The binder, an antibody Fv, covers a patch of loops, strand residues and one helix face on a DUF3052 domain-containing protein from unclassified Acidobacteriota, a surface that mixes nonpolar and charged side chains. All structures and binding changes here are computed by a model that scores predicted interfaces; none is measured.

Target: MKTPVARKLGMNPGMRALIIAPPPGYLKLLAPMPDGLTVSSRADGTYPFVQIFATRLGEISTFAKKLPKHAAPNALVWISYPKKTSKVEGELSRDVIREAMKGTGWRAVSIVAIDEVWSALRFRPTAPVGSRLRRSPR

Starting Fv: VH: QVQLVQSGAEVKKPGASVKVSCKAFGYTFTDYKIHWVRQAPGQGLEWVGWILIFLDDTNYAQKFQGRVTMTRDTSISTAYMELSRLRSDDTAVYYCAREDRLTRAFDIWGQGTMVTVSS VL: DIQMTQSPSSVSASVGDRVTIACRASESVSKYLNWYQQRPGKAPQLLIYAASNLQSGVPSRFSGSGSGTDFTLTINSLQPEDFATYYCQQSYSEPVTFGGGTKLEIK

Numbering runs sequentially along each chain, not by an antibody scheme. Binder residues are marked heavy-chain or light-chain, and each round builds on the best design so far, called the reference.

Round 1, heavy-chain L102->M / light-chain S30->Y, is predicted to bind far worse. The CDR-H3 leucine nestles among target P82, V88, V117 and W118, while the serine only grazes target E89. The variant cannot be placed reliably. Flexible methionine may fit that nonpolar cluster poorly, but either substitution could be responsible.

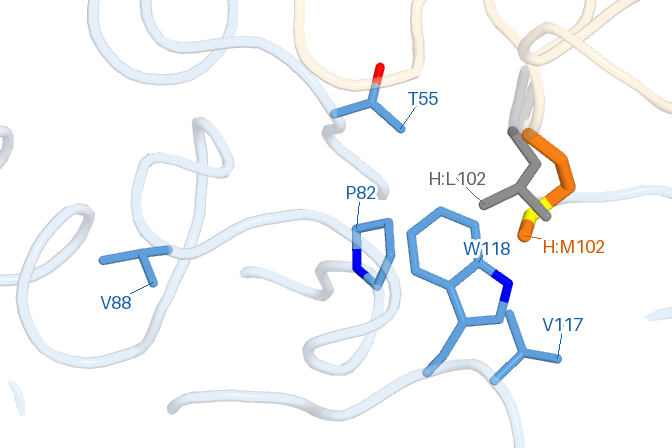
Heavy-chain L102->M near target P82, V88, V117 and W118, with the old side chain gray, the new one orange and target residues blue. The close-ups each come from a single predicted structure, whose polar contacts are dashed; some don't hold up in repeat predictions, and the text doesn't count them.

In round 2, heavy-chain T103->V / light-chain Y49->V is predicted to diminish binding sharply. The threonine rests on target V88, and the framework tyrosine hydrogen-bonds to target K87. Valine cannot make that bond, which may help explain why no dependable complex emerges.

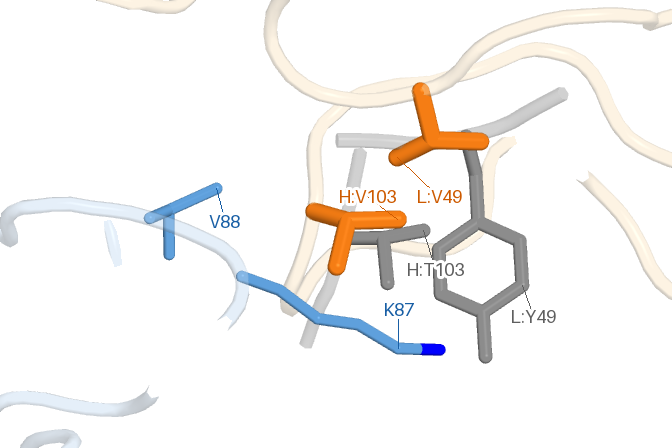
Heavy-chain T103->V / light-chain Y49->V beside target K87 and V88.

Round 3 brings heavy-chain F54->Y / light-chain S91->E, and predicted binding is much weaker. The CDR-H2 phenylalanine lies against target L18, I20, S41 and R42, and the serine's backbone hydrogen-bonds to target R56. Burying a new hydroxyl or carboxylate could be costly, though the variant's placement is too uncertain to tell.

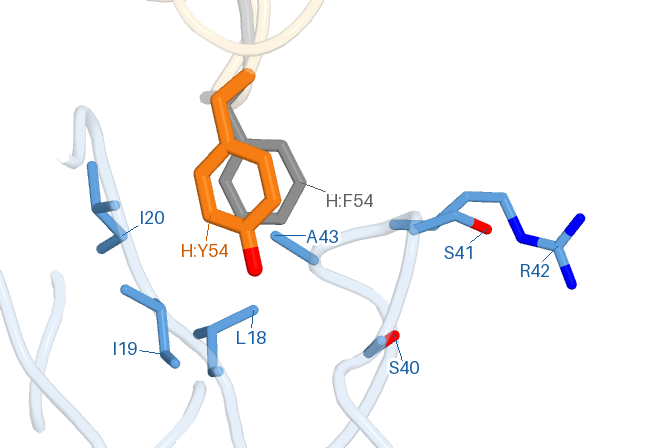
Heavy-chain F54->Y, laid onto the earlier pose, near target L18, I20, S41 and R42.

Heavy-chain Y32->A/L102->Y, in round 4, is far inferior by the score. The original tyrosine merely brushes target P24, so suspicion falls on replacing the leucine, where an aromatic ring may crowd target P82 and W118. There is no trustworthy pose to confirm this.

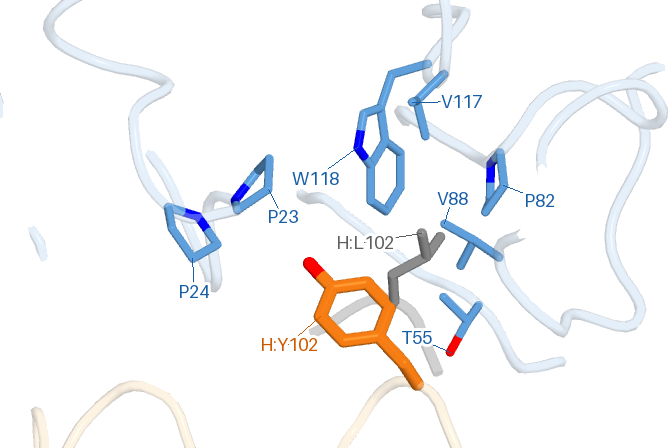
Heavy-chain L102->Y among target P82, V88, V117 and W118.

Round 5, heavy-chain K33->L/L55->Y, is predicted to be harmless, with no real gain. Removing the lysine sacrifices a salt bridge to target E59 but takes a positive charge away from target R56. The tyrosine keeps the contact with target I20 and adds T62 and K66, while heavy-chain D57 gains a hydrogen bond to target T62. These effects may cancel, and the starting design remains the reference.

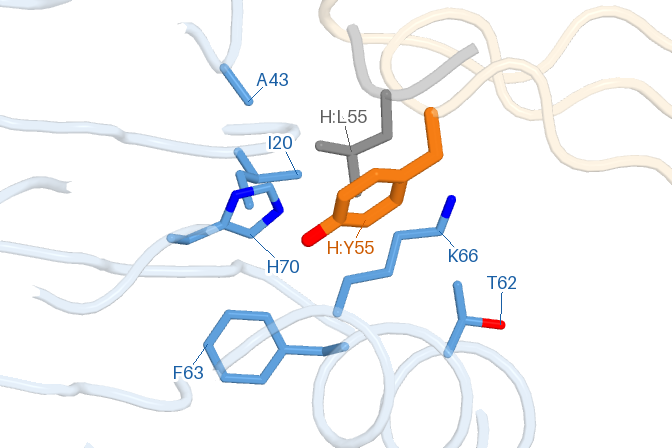
Heavy-chain L55->Y next to target I20, T62 and K66.

In round 6, heavy-chain F54->W alone is predicted to be very harmful. The phenylalanine's fit against target L18, I20, S41 and R42 gives way to an unresolved binding mode, suggesting that this spot cannot accommodate the larger indole.

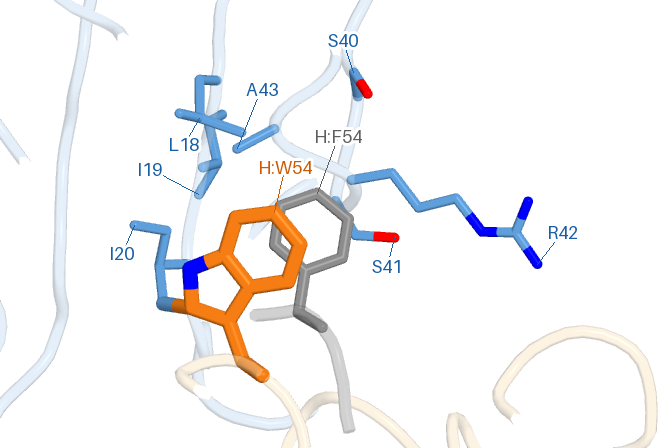
Heavy-chain F54->W with target L18, I20, S41 and R42.

Round 7, heavy-chain D31->Y, is predicted to boost binding and becomes the reference. Both side chains touch target P22 from CDR-H1, but an aromatic ring plausibly suits proline's nonpolar surface better than a carboxylate does. Heavy-chain L55 also picks up contact with target K66.

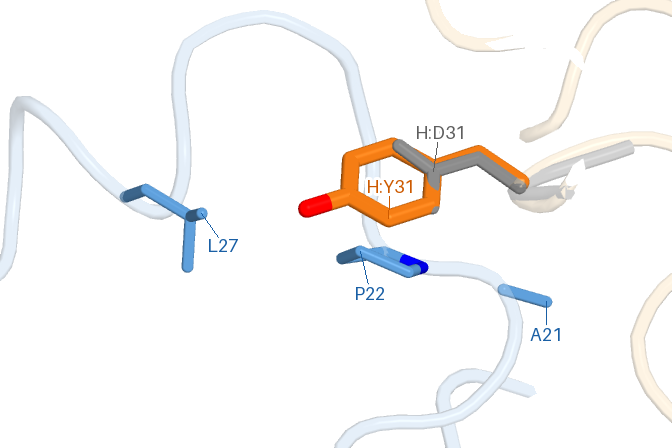
Heavy-chain D31->Y by target A21 and P22.

With heavy-chain R101->W in round 8, predicted binding is far weaker. This CDR-H3 arginine hydrogen-bonds to the target backbone at A21 and F53 and leans on A21 and P23. Tryptophan cannot reproduce that array of donors, a likely reason the variant finds no convincing position.

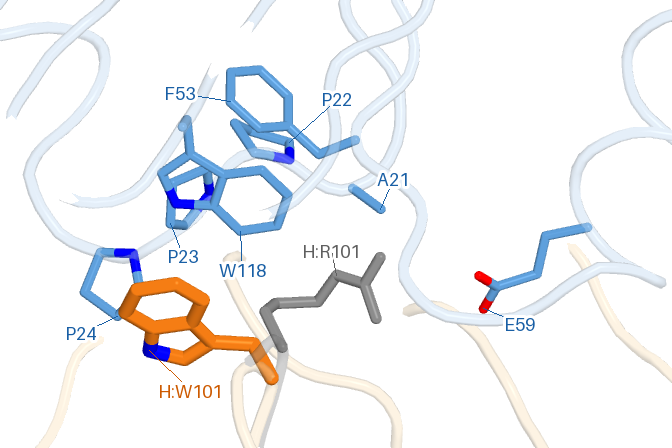
Heavy-chain R101->W amid target A21, P23 and F53.

Round 9, heavy-chain L55->W/D57->T, is superior by the score, and both substitutions are kept. Where leucine touches target I20 and K66, tryptophan also covers T62 and H70. The aspartate only skims target T62, and the threonine makes no lasting contact. Elsewhere, heavy-chain T30 gains a hydrogen bond to the target S41 backbone, while heavy-chain R104 loses some contact with target T55. Broader packing may explain the gain, though removing a negative charge could also contribute.

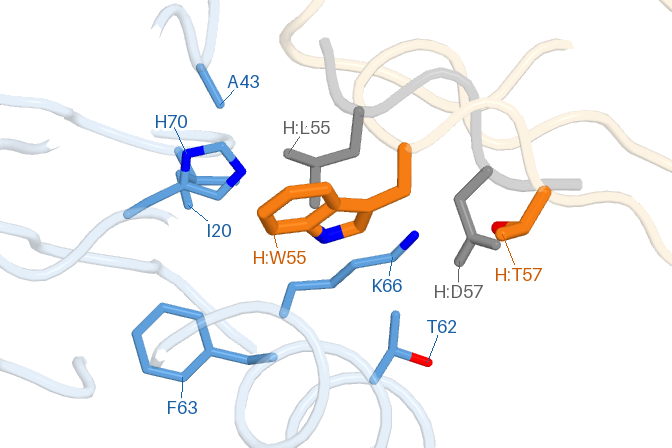
Heavy-chain L55->W/D57->T facing target I20, T62, K66 and H70.

Heavy-chain W55->E, in round 10, is predicted to diminish binding greatly. The ring spanning target I20, T62, K66 and H70 is gone, and the complex is no longer well defined. Despite the nearby lysine, a negative charge apparently cannot replace nonpolar packing.

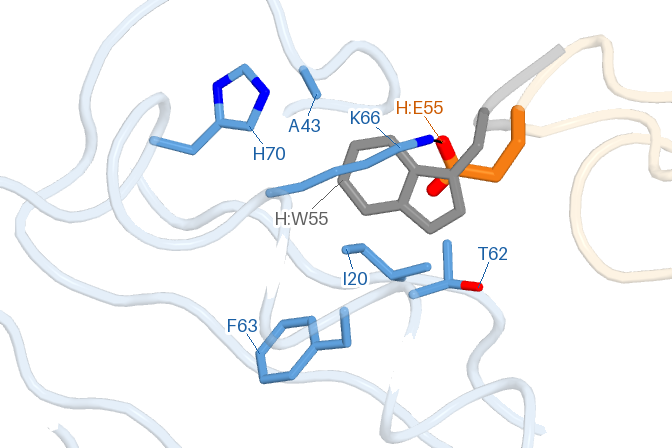
Heavy-chain W55->E near target I20, T62, K66 and H70.

In round 11, heavy-chain Y31->S/K33->Y is predicted to bind better, giving a new reference. The serine retains contact with target A21 but gives up P22 and S41. The lysine, close to the like-charged target R56, yields to a tyrosine that lies against target R56 and E59 and hydrogen-bonds to the latter. Relief of repulsion and the new bond probably outweigh the lost packing, although neither substitution is tested alone.

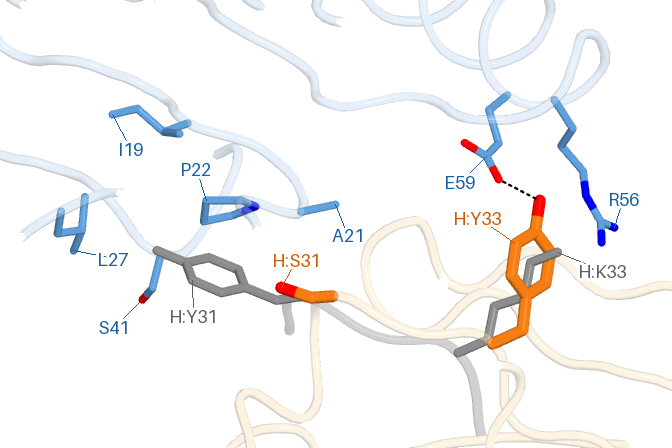
Heavy-chain Y31->S/K33->Y alongside target A21, P22, R56 and E59.

Round 12, heavy-chain W55->S, is inferior by the score. Tryptophan here covers target I20, A43, T62, K66 and H70, whereas serine scarcely reaches K66. Other binder residues gain contacts, but seemingly too little to repay the lost nonpolar surface.

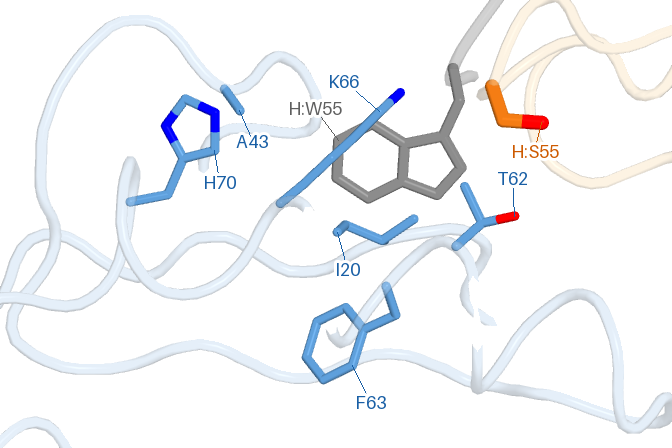
Heavy-chain W55->S opposite target I20, A43, T62, K66 and H70.

Heavy-chain T103->S leaves predicted binding about the same in round 13 and is not kept. Either residue only grazes target V88 in this background, so the threonine's methyl group appears dispensable.

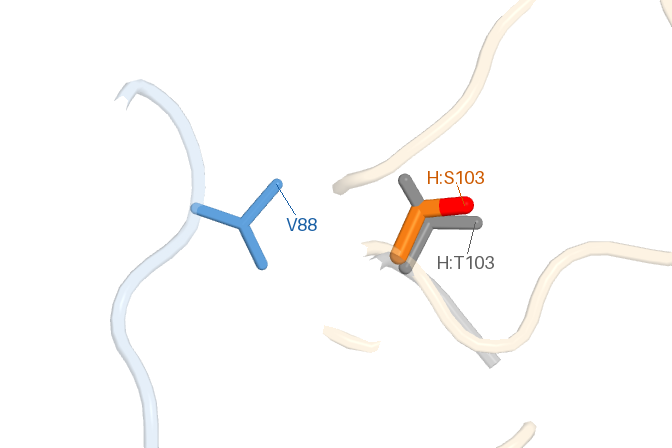
Heavy-chain T103->S beside target V88.

Round 14, heavy-chain L52->S/W55->L, is predicted to be helpful and is carried forward. Neither residue at heavy-chain 52 holds a stable target contact, and the restored leucine covers less than tryptophan, sitting on target E59 and T62. However, heavy-chain F54 trades target A43 for A21 and E59, and heavy-chain S31 gains a hydrogen bond to the target P22 backbone. Smaller side chains may let CDR-H2 settle differently, but some of these gains also appear in round 12, so the contacts explain this only partly.

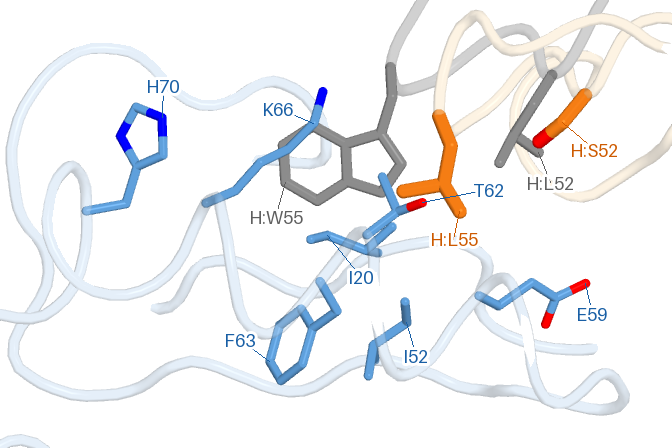
Heavy-chain L52->S/W55->L with target I20, E59, T62 and K66.

In round 15, heavy-chain S31->N / light-chain N53->S is roughly level by the score, and the reference stands. The new asparagine preserves the contact with target A21 and the bond to the P22 backbone, while the light-chain position stays at the fringe of target K87.

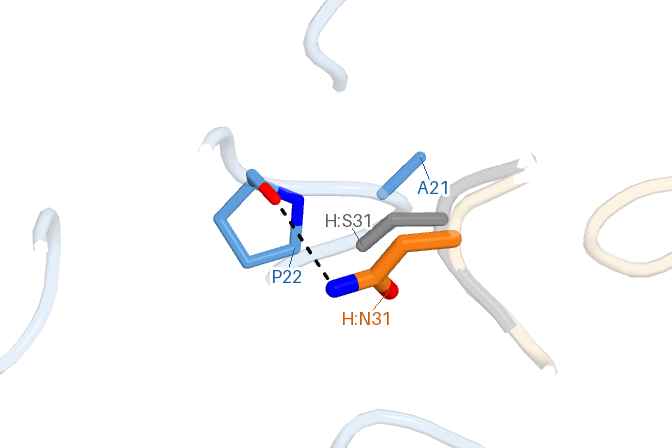
Heavy-chain S31->N next to target A21 and P22.

Round 16, heavy-chain R104->F / light-chain Y32->E, is predicted to bind much worse. Phenylalanine lies against target T55 and R56 and removes a like-charge pairing, but forfeits the arginine's salt bridge to target E91. Glutamate loses the tyrosine's hydrogen bond to the target E89 backbone and may be repelled by that acidic loop. The Fv also shifts, and heavy-chain R101 loses its bond to target A21.

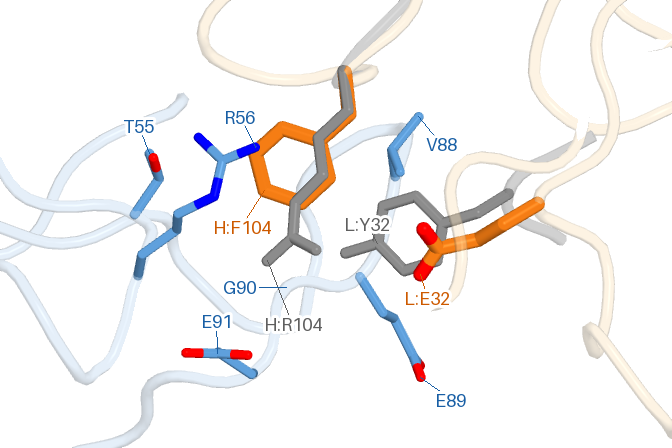
Heavy-chain R104->F / light-chain Y32->E near target T55, R56, E89 and E91.

The best design overall is the one from round 14, which is predicted to bind far better than the start. Its net substitutions are heavy-chain D31->S/K33->Y/L52->S/D57->T.

Final Fv: VH: QVQLVQSGAEVKKPGASVKVSCKAFGYTFTSYYIHWVRQAPGQGLEWVGWISIFLDTTNYAQKFQGRVTMTRDTSISTAYMELSRLRSDDTAVYYCAREDRLTRAFDIWGQGTMVTVSS VL: DIQMTQSPSSVSASVGDRVTIACRASESVSKYLNWYQQRPGKAPQLLIYAASNLQSGVPSRFSGSGSGTDFTLTINSLQPEDFATYYCQQSYSEPVTFGGGTKLEIK

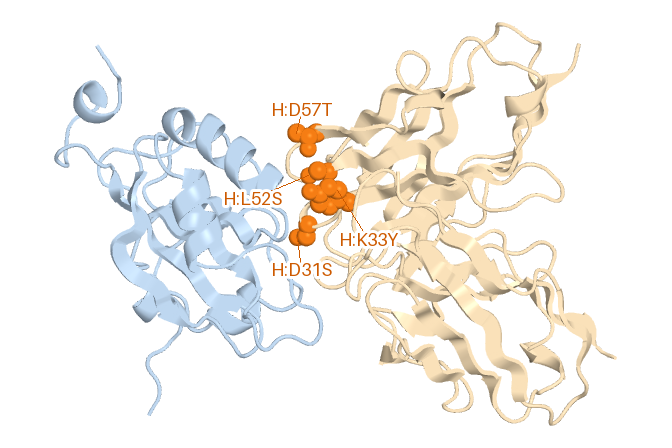
The whole final complex, with the target pale blue, the binder pale orange and side chains that differ from the start as orange spheres.

Against this target, the predictions favor a CDR-H3 with heavy-chain R101 bonding to the target backbone at A21 and F53, heavy-chain L102 fitted against target P82, V117 and W118, and heavy-chain R104 paired with target E91. Around target R56 and E59, they favor a neutral, hydrogen-bonding tyrosine at heavy-chain 33, with heavy-chain E99 and light-chain E94 countering the arginine's charge. Heavy-chain 54 is best left as phenylalanine, heavy-chain 55 calls for substantial nonpolar surface, for which leucine suffices alongside heavy-chain S52, and heavy-chain 31 accepts serine or asparagine. Light-chain Y32 supplies a hydrogen bond to the target's acidic loop.

The clearest things to avoid are tryptophan at heavy-chain 54 or 101 and glutamate or serine at heavy-chain 55. Replacing heavy-chain L102 or R104, or light-chain Y32 or Y49, also looks risky, though that evidence comes only from paired substitutions.